Side-chain substitutions in a minibinder for an HTH-type transcriptional regulator

The target, an HTH-type transcriptional regulator, is represented by this sequence: MKLAEAKAQFIQTWGSLATQWGINKTMAQIHALLLITPNPLSQDDLMEELSISRGNANMNIRELIDWGLVDRVIIPGERKEFFLAEKDIWKVARQIVKERKKRELEPLNKVLEQLQDVEGDKRNAEVKAFTETIGNIRKFTGQADKSLDTLIRADENWFWGSLIKMIK

The 72-residue minibinder starts as: SDAEKVLEALEELAKENPAKGFDAFLRLMEMKAAALNIAEDEGFSEEEKKELYREMLKSALKMIEEMRKENQ

Modelled complex:
Amino acid sequence: MKLAEAKAQFIQTWGSLATQWGINKTMAQIHALLLITPNPLSQDDLMEELSISRGNANMNIRELIDWGLVDRVIIPGERKEFFLAEKDIWKVARQIVKERKKRELEPLNKVLEQLQDVEGDKRNAEVKAFTETIGNIRKFTGQADKSLDTLIRADENWFWGSLIKMIK
Amino acid sequence: SDAEKVLEALEELAKENPAKGFDAFLRLMEMKAAALNIAEDEGFSEEEKKELYREMLKSALKMIEEMRKENQ
Repeated sequence: MKLAEAKAQFIQTWGSLATQWGINKTMAQIHALLLITPNPLSQDDLMEELSISRGNANMNIRELIDWGLVDRVIIPGERKEFFLAEKDIWKVARQIVKERKKRELEPLNKVLEQLQDVEGDKRNAEVKAFTETIGNIRKFTGQADKSLDTLIRADENWFWGSLIKMIK
Repeated sequence: SDAEKVLEALEELAKENPAKGFDAFLRLMEMKAAALNIAEDEGFSEEEKKELYREMLKSALKMIEEMRKENQ
């Protein structure tokens, strides 16, 4: 497979998979391009390579910086901004998990906490059904939250060290 | 060992399709964290932990091999 074909395939596949991680498709394609490109790229480079508007590129680049997946790079003698993706795959994985927890799970947990206390007779069928449903969802999201916290605290040594210990 | 088989399969998937390799890696991280937390929360004995981790590793290997078939 030629390099150009491999790059296009990676960007497309990363874009499709990343939406499952909570990253929109355009944001993920910018990230994929920066991951596989060794040198920093300007906003104009991203617009050209991905055929996206300036506004779309700017908005998604800002989001990638907020996620901690991309940094601004200063190139001496250049007036325009350049961007470089974090290349440490462990750090990339932890940032994705951290932002998913922050953006998706924390707001849901806050709403569920507010809904757990419903006024009314607990023997009332509607009150009971509502309370049981909220409780069941909270148990699920609580376990997910705990698991994501474990991953955010993890590092490479923890991952490989504990995986090796599991075979003993 | 089961862990070595998982790592070898993950490395081969990453060579074949780096994006799918990263996705499999994220899923493996999640499966491992879940197994560790379940063992702690339930107060598993050392024997129960070994069985849980073995089942997790078997599931991870199956998952990675299925992803590799999808590359065909």

The target site is almost entirely helical. It brings together residues from Gln9 to Trp21, Ile89 to Arg100 and Lys139 to Lys168, mixing aromatic and aliphatic side chains with polar ones. All structures and outcomes here come from computation, not measurement. Each trial alters the best binder so far, called the parent, and is carried forward only if it improves on it.

Trial 1 makes A19M in binder helix 2. The starting design cannot be placed reliably on the target, so Ala19 has no assignable partners. With this substitution, predicted affinity falls. The placement remains uncertain and offers no explanation.

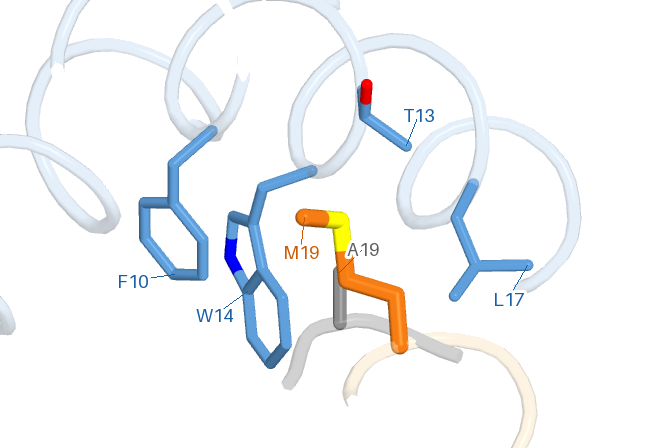
A19M is shown with the old side chain in gray, the new one in orange and target Phe10, Thr13, Trp14 and Leu17 in blue. Throughout, dashed lines are the polar contacts of just the one model drawn; the discussion ignores those that don't recur across predictions.

Trial 2 makes A33Q, farther along the same helix, where the partners are equally uncertain. The variant is predicted to be a worse binder. It too lacks a dependable placement, leaving the cause unknown.

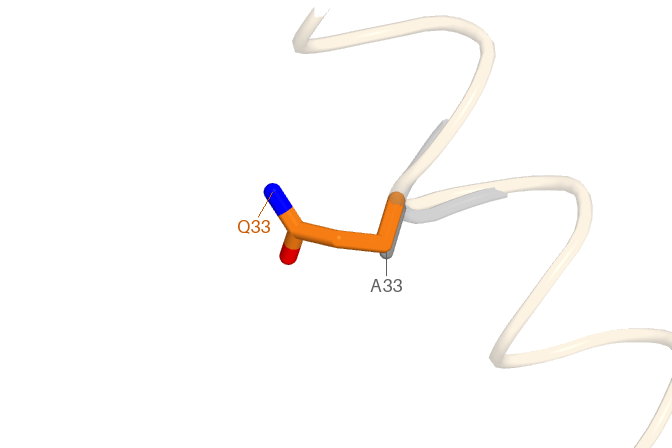
A33Q is shown with the old binder laid onto the new pose and no target residue near enough to draw.

Trial 3 makes E30Y in helix 2, replacing a glutamate with no assignable contacts. If tested, it is expected to come out ahead, and it becomes the parent. The binder now has a defined position, with Tyr30 against target Ser147, Leu148 and Leu151. An aromatic ring probably suits this largely nonpolar patch better than a carboxylate, which is costly to remove from water.

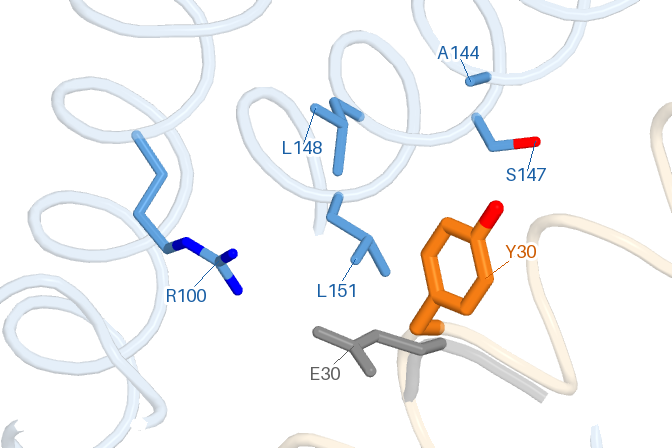
E30Y is shown with target Arg100, Ala144, Ser147, Leu148 and Leu151.

Trial 4 makes A19L+F22R in helix 2. Ala19 rests against target Phe10, Thr13 and Trp14, while Phe22 sits among target Trp14, Trp21, Ile89, Val92, Ala93 and Ile96. In the modelled complex, the pair greatly reduces affinity. The binder loses its defined position. Burying a charge in a hydrophobic pocket is a likely cause, but crowding by Leu19 may also contribute.

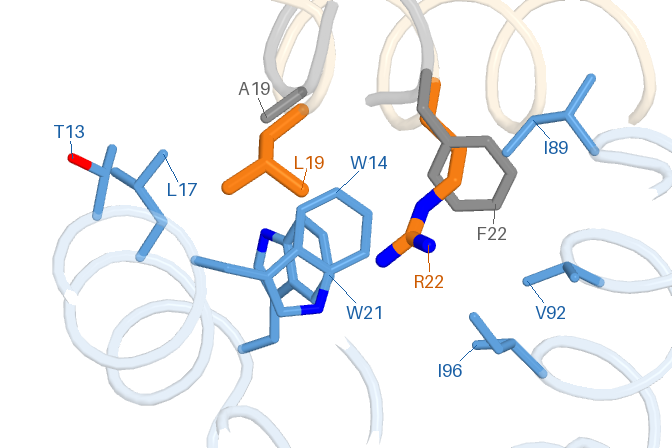
A19L+F22R is shown with target Thr13, Trp14, Leu17, Trp21, Ile89, Val92 and Ile96.

Trial 5 makes Y30L, replacing the ring that meets target Ser147, Leu148 and Leu151. Predicted binding goes down. Leu30 keeps only Leu151, although binder Ala3 gains target Leu163. Hydrophobicity alone seems insufficient here, and the reach and broad face of tyrosine probably matter.

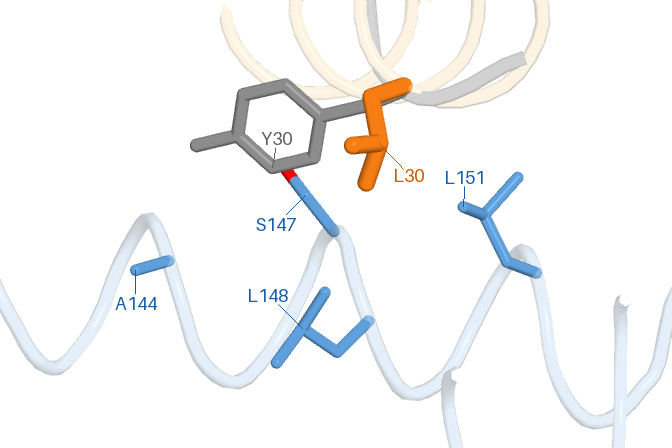
Y30L is shown with target Ala144, Ser147, Leu148 and Leu151.

Trial 6 makes M29L+I38M in helix 2. Met29 contacts target Trp90, Ala93, Leu151 and Phe159, whereas Ile38 only grazes target Gln143. The computed verdict is that the pair destabilizes binding. Leu29 loses Ala93, and Met38 finds no lasting partner. Flexible methionine may fit position 29 better than branched leucine, though neither substitution is tried alone.

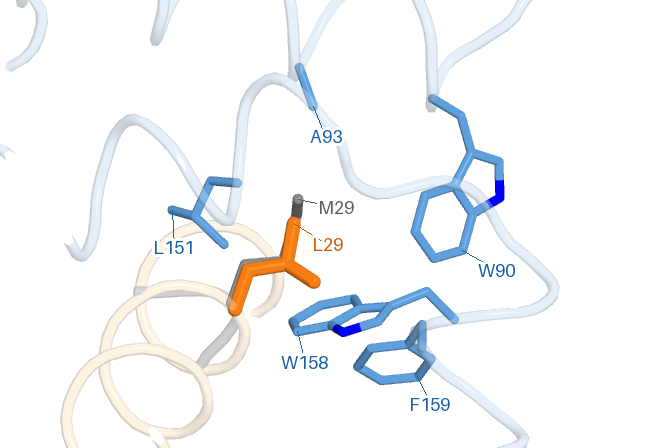
M29L is shown with target Trp90, Ala93, Leu151, Trp158 and Phe159.

Trial 7 makes F22I+A33I. Phe22 occupies the pocket bounded by target Trp14, Trp21 and the helix bearing Ile96, and Ala33 lies against target Ser147, Thr150 and Leu151. With these substitutions, affinity is expected to drop sharply. No reliable placement survives. Isoleucine may underfill the first site, overfill the second, or both.

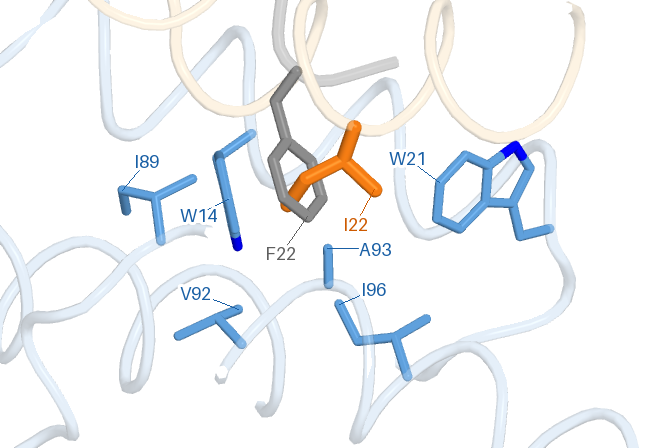
F22I is shown with target Trp14, Trp21, Ile89, Val92, Ala93 and Ile96.

Trial 8 makes N37V in helix 2, where Asn37 forms a hydrogen bond with target Ser147. The variant is predicted to be a far better binder and becomes the parent. Val37 nestles against target Gln143, Lys146 and Ser147. Even polar residues present carbon surfaces, and covering these probably repays more than a hydrogen bond that water could also supply.

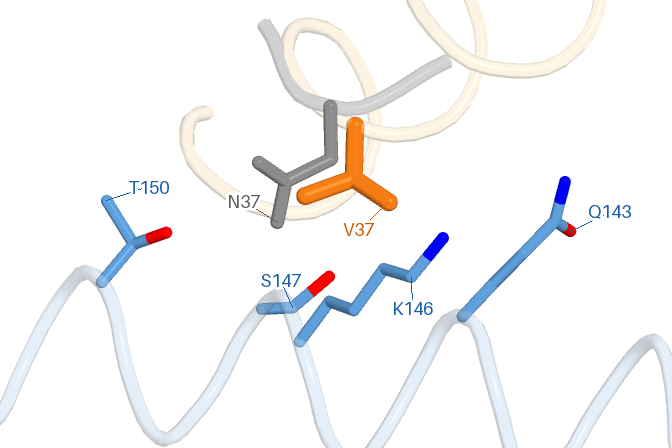
N37V is shown with target Gln143, Lys146, Ser147 and Thr150.

Trial 9 makes L7R+D23F. Leu7, in helix 1, touches target Trp160, Leu163 and Ile164. Asp23, in helix 2, touches target Leu17 and Trp21 and hydrogen bonds to the latter. The pair is predicted to come out ahead, and both substitutions are kept. Arg7 retains Trp160, while Phe23 spreads across target Trp14, Leu17, Ala18 and Trp21. Binder Val6 and Leu28 gain target Trp160, and binder Leu26 gains target Ile96, although binder Phe22, Met29 and Tyr30 give up some contact. The benefit could come from either substitution or from this wider resettling.

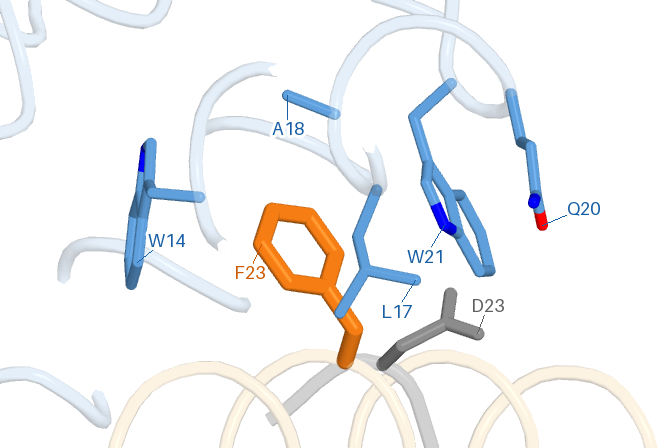
D23F is shown with target Trp14, Leu17, Ala18, Gln20 and Trp21.

Trial 10 makes D2E+F25L. Asp2, in helix 1, brushes target Ile167, and Phe25, in helix 2, meets target Trp90, Ala93, Phe159 and Trp160. In the modelled complex, the pair enhances affinity, and it joins the parent. The longer Glu2 rests on Ile167, while Leu25 keeps only Trp90. Binder Met29 regains target Ala93 and binder Ala33 meets target Ser147, though binder Glu11 approaches the similarly charged target Glu156. A smaller residue at 25 may let its neighbors settle, but its effect cannot be separated from that of Glu2.

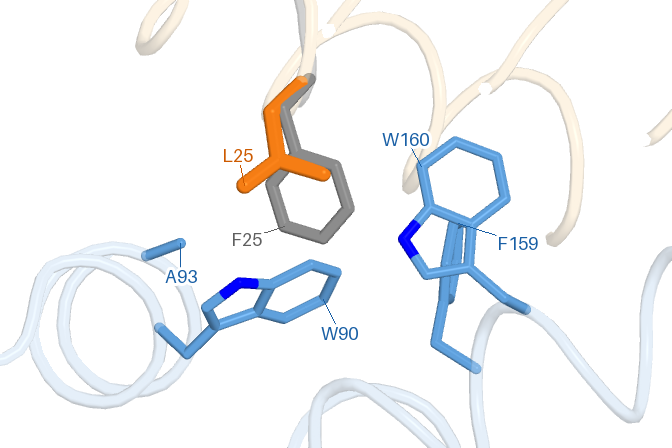
F25L is shown with target Trp90, Ala93, Phe159 and Trp160.

Trial 11 makes R27S+K50R. Arg27, in helix 2, leans on target Trp21. Lys50, in helix 3, contacts target Lys168 and hydrogen bonds to its backbone. Predicted binding stays about the same. Ser27 scarcely reaches Trp21, and Arg50 touches target Ile167 and Lys168 without the hydrogen bond. The effects may be small or may cancel.

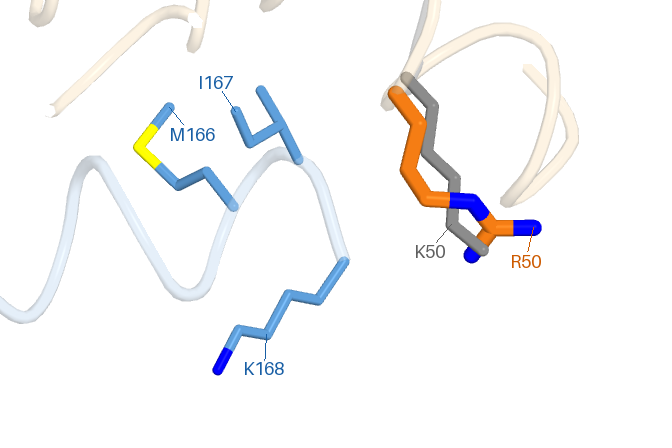
K50R is shown with target Met166, Ile167 and Lys168.

Trial 12 makes F23D, restoring aspartate where the ring covers target Trp14, Leu17, Ala18 and Trp21. The computed verdict is neutral for binding, so Phe23 stays. Asp23 touches Leu17 and recovers its hydrogen bond to Trp21, perhaps offsetting the lost nonpolar contact. This hints that L7R mattered more in trial 9, although the background has since changed.

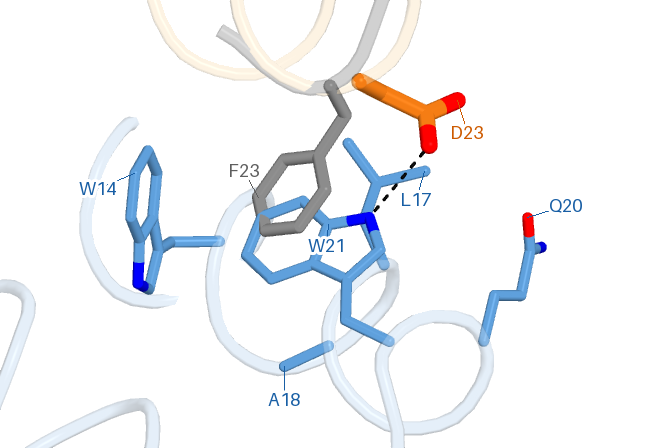
F23D is shown with target Trp14, Leu17, Ala18, Gln20 and Trp21.

Trial 13 makes K50R alone, replacing the lysine that bonds to the backbone of target Lys168. Affinity is expected to hold roughly steady. Arg50 keeps that bond here and adds target Ile167, suggesting that either long, positive side chain serves.

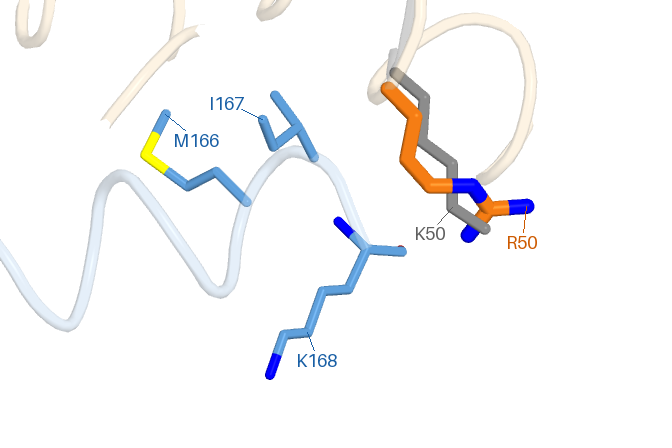
K50R is shown beside target Met166, Ile167 and Lys168.

Trial 14 makes A34F+K50R. Ala34, in helix 2, has no consistent partner, and Lys50 meets target Lys168. The prediction is a neutral change. Arg50 touches target Ile167 and Lys168, but Phe34 finds no stable contact, so its added bulk probably goes unused.

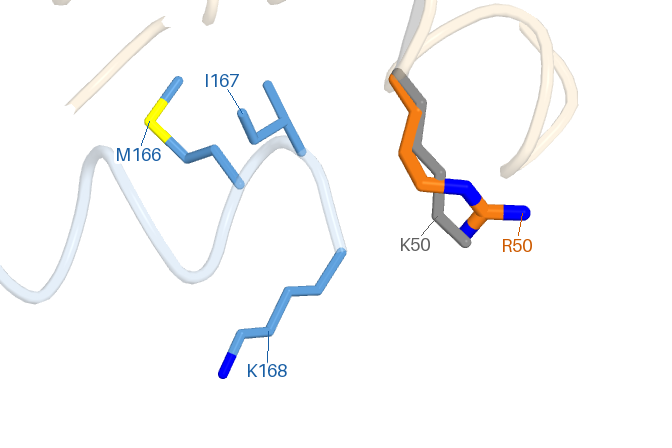
K50R is shown near target Met166, Ile167 and Lys168.

Trial 15 makes R27S alone, shortening the side chain that lies on target Trp21. If tested, it is expected to come out about level with the parent. Ser27 makes only glancing contact with the ring, which suggests that the arginine contributes little.

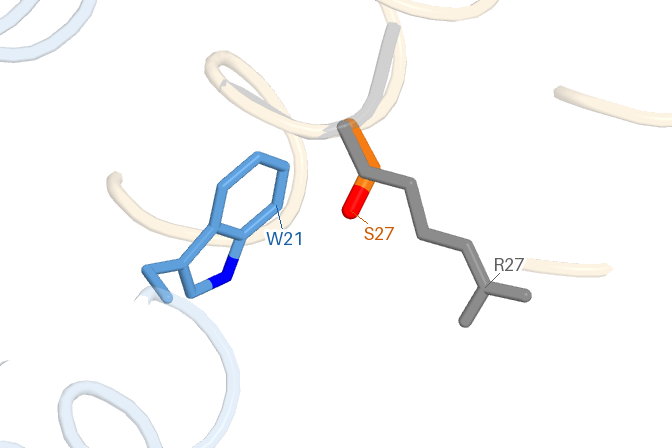
R27S is shown with target Trp21.

Trial 16 makes K32V in helix 2. Lys32 runs along target Phe159, Leu163 and Met166 and hydrogen bonds to target Ser162. In the modelled complex, affinity is little changed. Val32 keeps Phe159 and Leu163. These nonpolar contacts may be the useful ones, or shifts elsewhere may compensate for the losses.

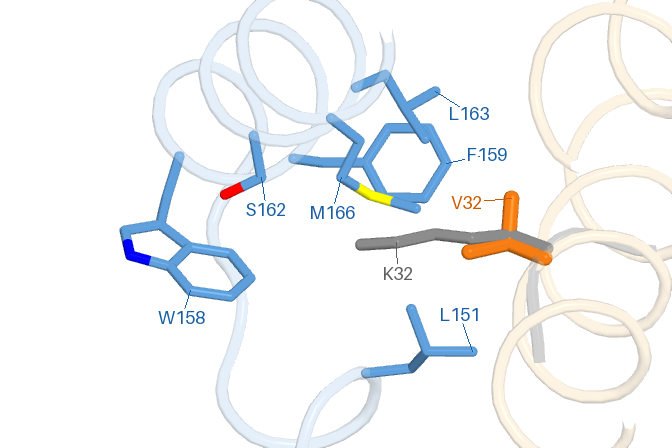
K32V is shown with target Phe159, Ser162, Leu163 and Met166 among the residues drawn.

Trial 17 makes L36M+K50R. Leu36, in helix 2, contacts target Met166, and Lys50 contacts target Lys168. Predicted binding hardly moves. Met36 keeps the same partner, and Arg50 adds target Ile167 but lacks the backbone hydrogen bond. Both exchanges conserve side-chain character, which probably explains the tolerance.

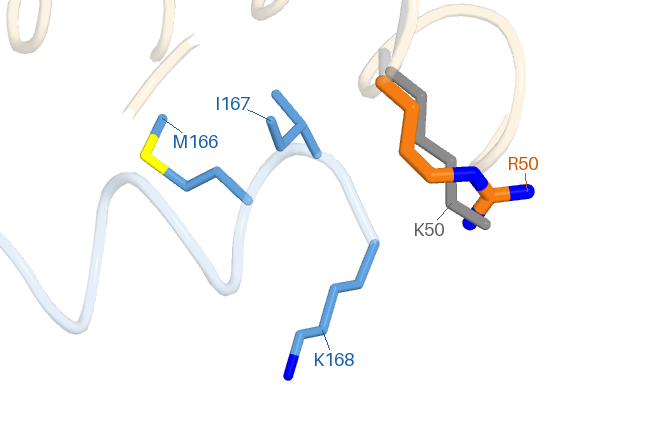
K50R is shown alongside target Met166, Ile167 and Lys168.

Trial 18 makes E4G in helix 1, removing a side chain that touches target Ile164. The computed verdict is neutral for binding. Gly4 has no persistent partner, so the glutamate's contact appears dispensable.

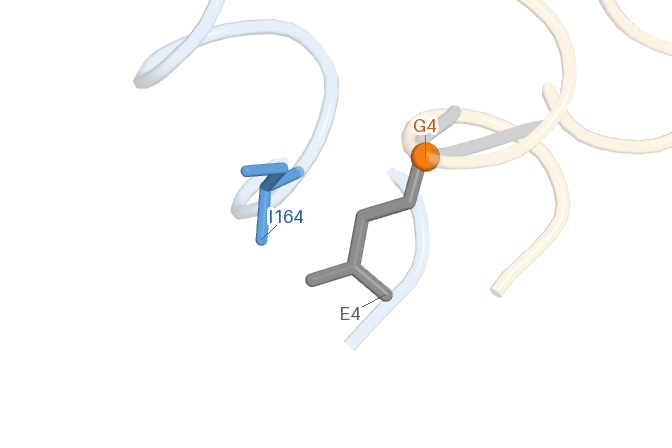
E4G is shown with target Ile164.

The best design is the parent established in trial 10, D2E+L7R+D23F+F25L+E30Y+N37V. It has a confidently modelled interface and is predicted to bind far better than the start.

Its sequence is: SEAEKVREALEELAKENPAKGFFALLRLMYMKAAALVIAEDEGFSEEEKKELYREMLKSALKMIEEMRKENQ

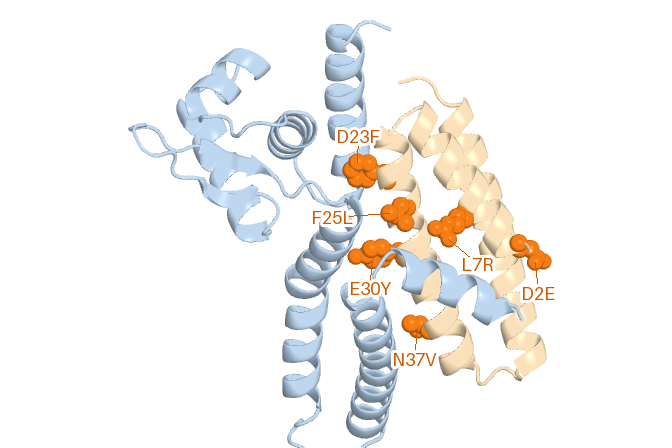
The final complex is shown with the target in pale blue, the binder in pale orange and the side chains that differ from the start as orange spheres.

The predictions favor a binder whose helix 2 presents a closely fitted, largely nonpolar face. The clearest preferences are a large aromatic residue at 30, where tyrosine finally meets target Trp21, Val97 and Leu148, and a compact nonpolar one at 37, where valine meets target Phe140, Gln143 and Ala144. Paired substitutions also support, less directly, keeping aromatic Phe22, flexible Met29 and small Ala19 and Ala33. Glu2, Arg7 and Leu25 arrive in favorable pairs, and Arg7 ends in a salt bridge with target Glu156.

Binder positions 4, 23, 27, 32, 34, 36 and 50 accept the alternatives tried without predicted gain, so an extra contact need not mean a better design. The changes to avoid are glutamate or leucine at 30 and, more tentatively, charge or loss of the ring at 22, branching at 29, and added bulk at 19 or 33.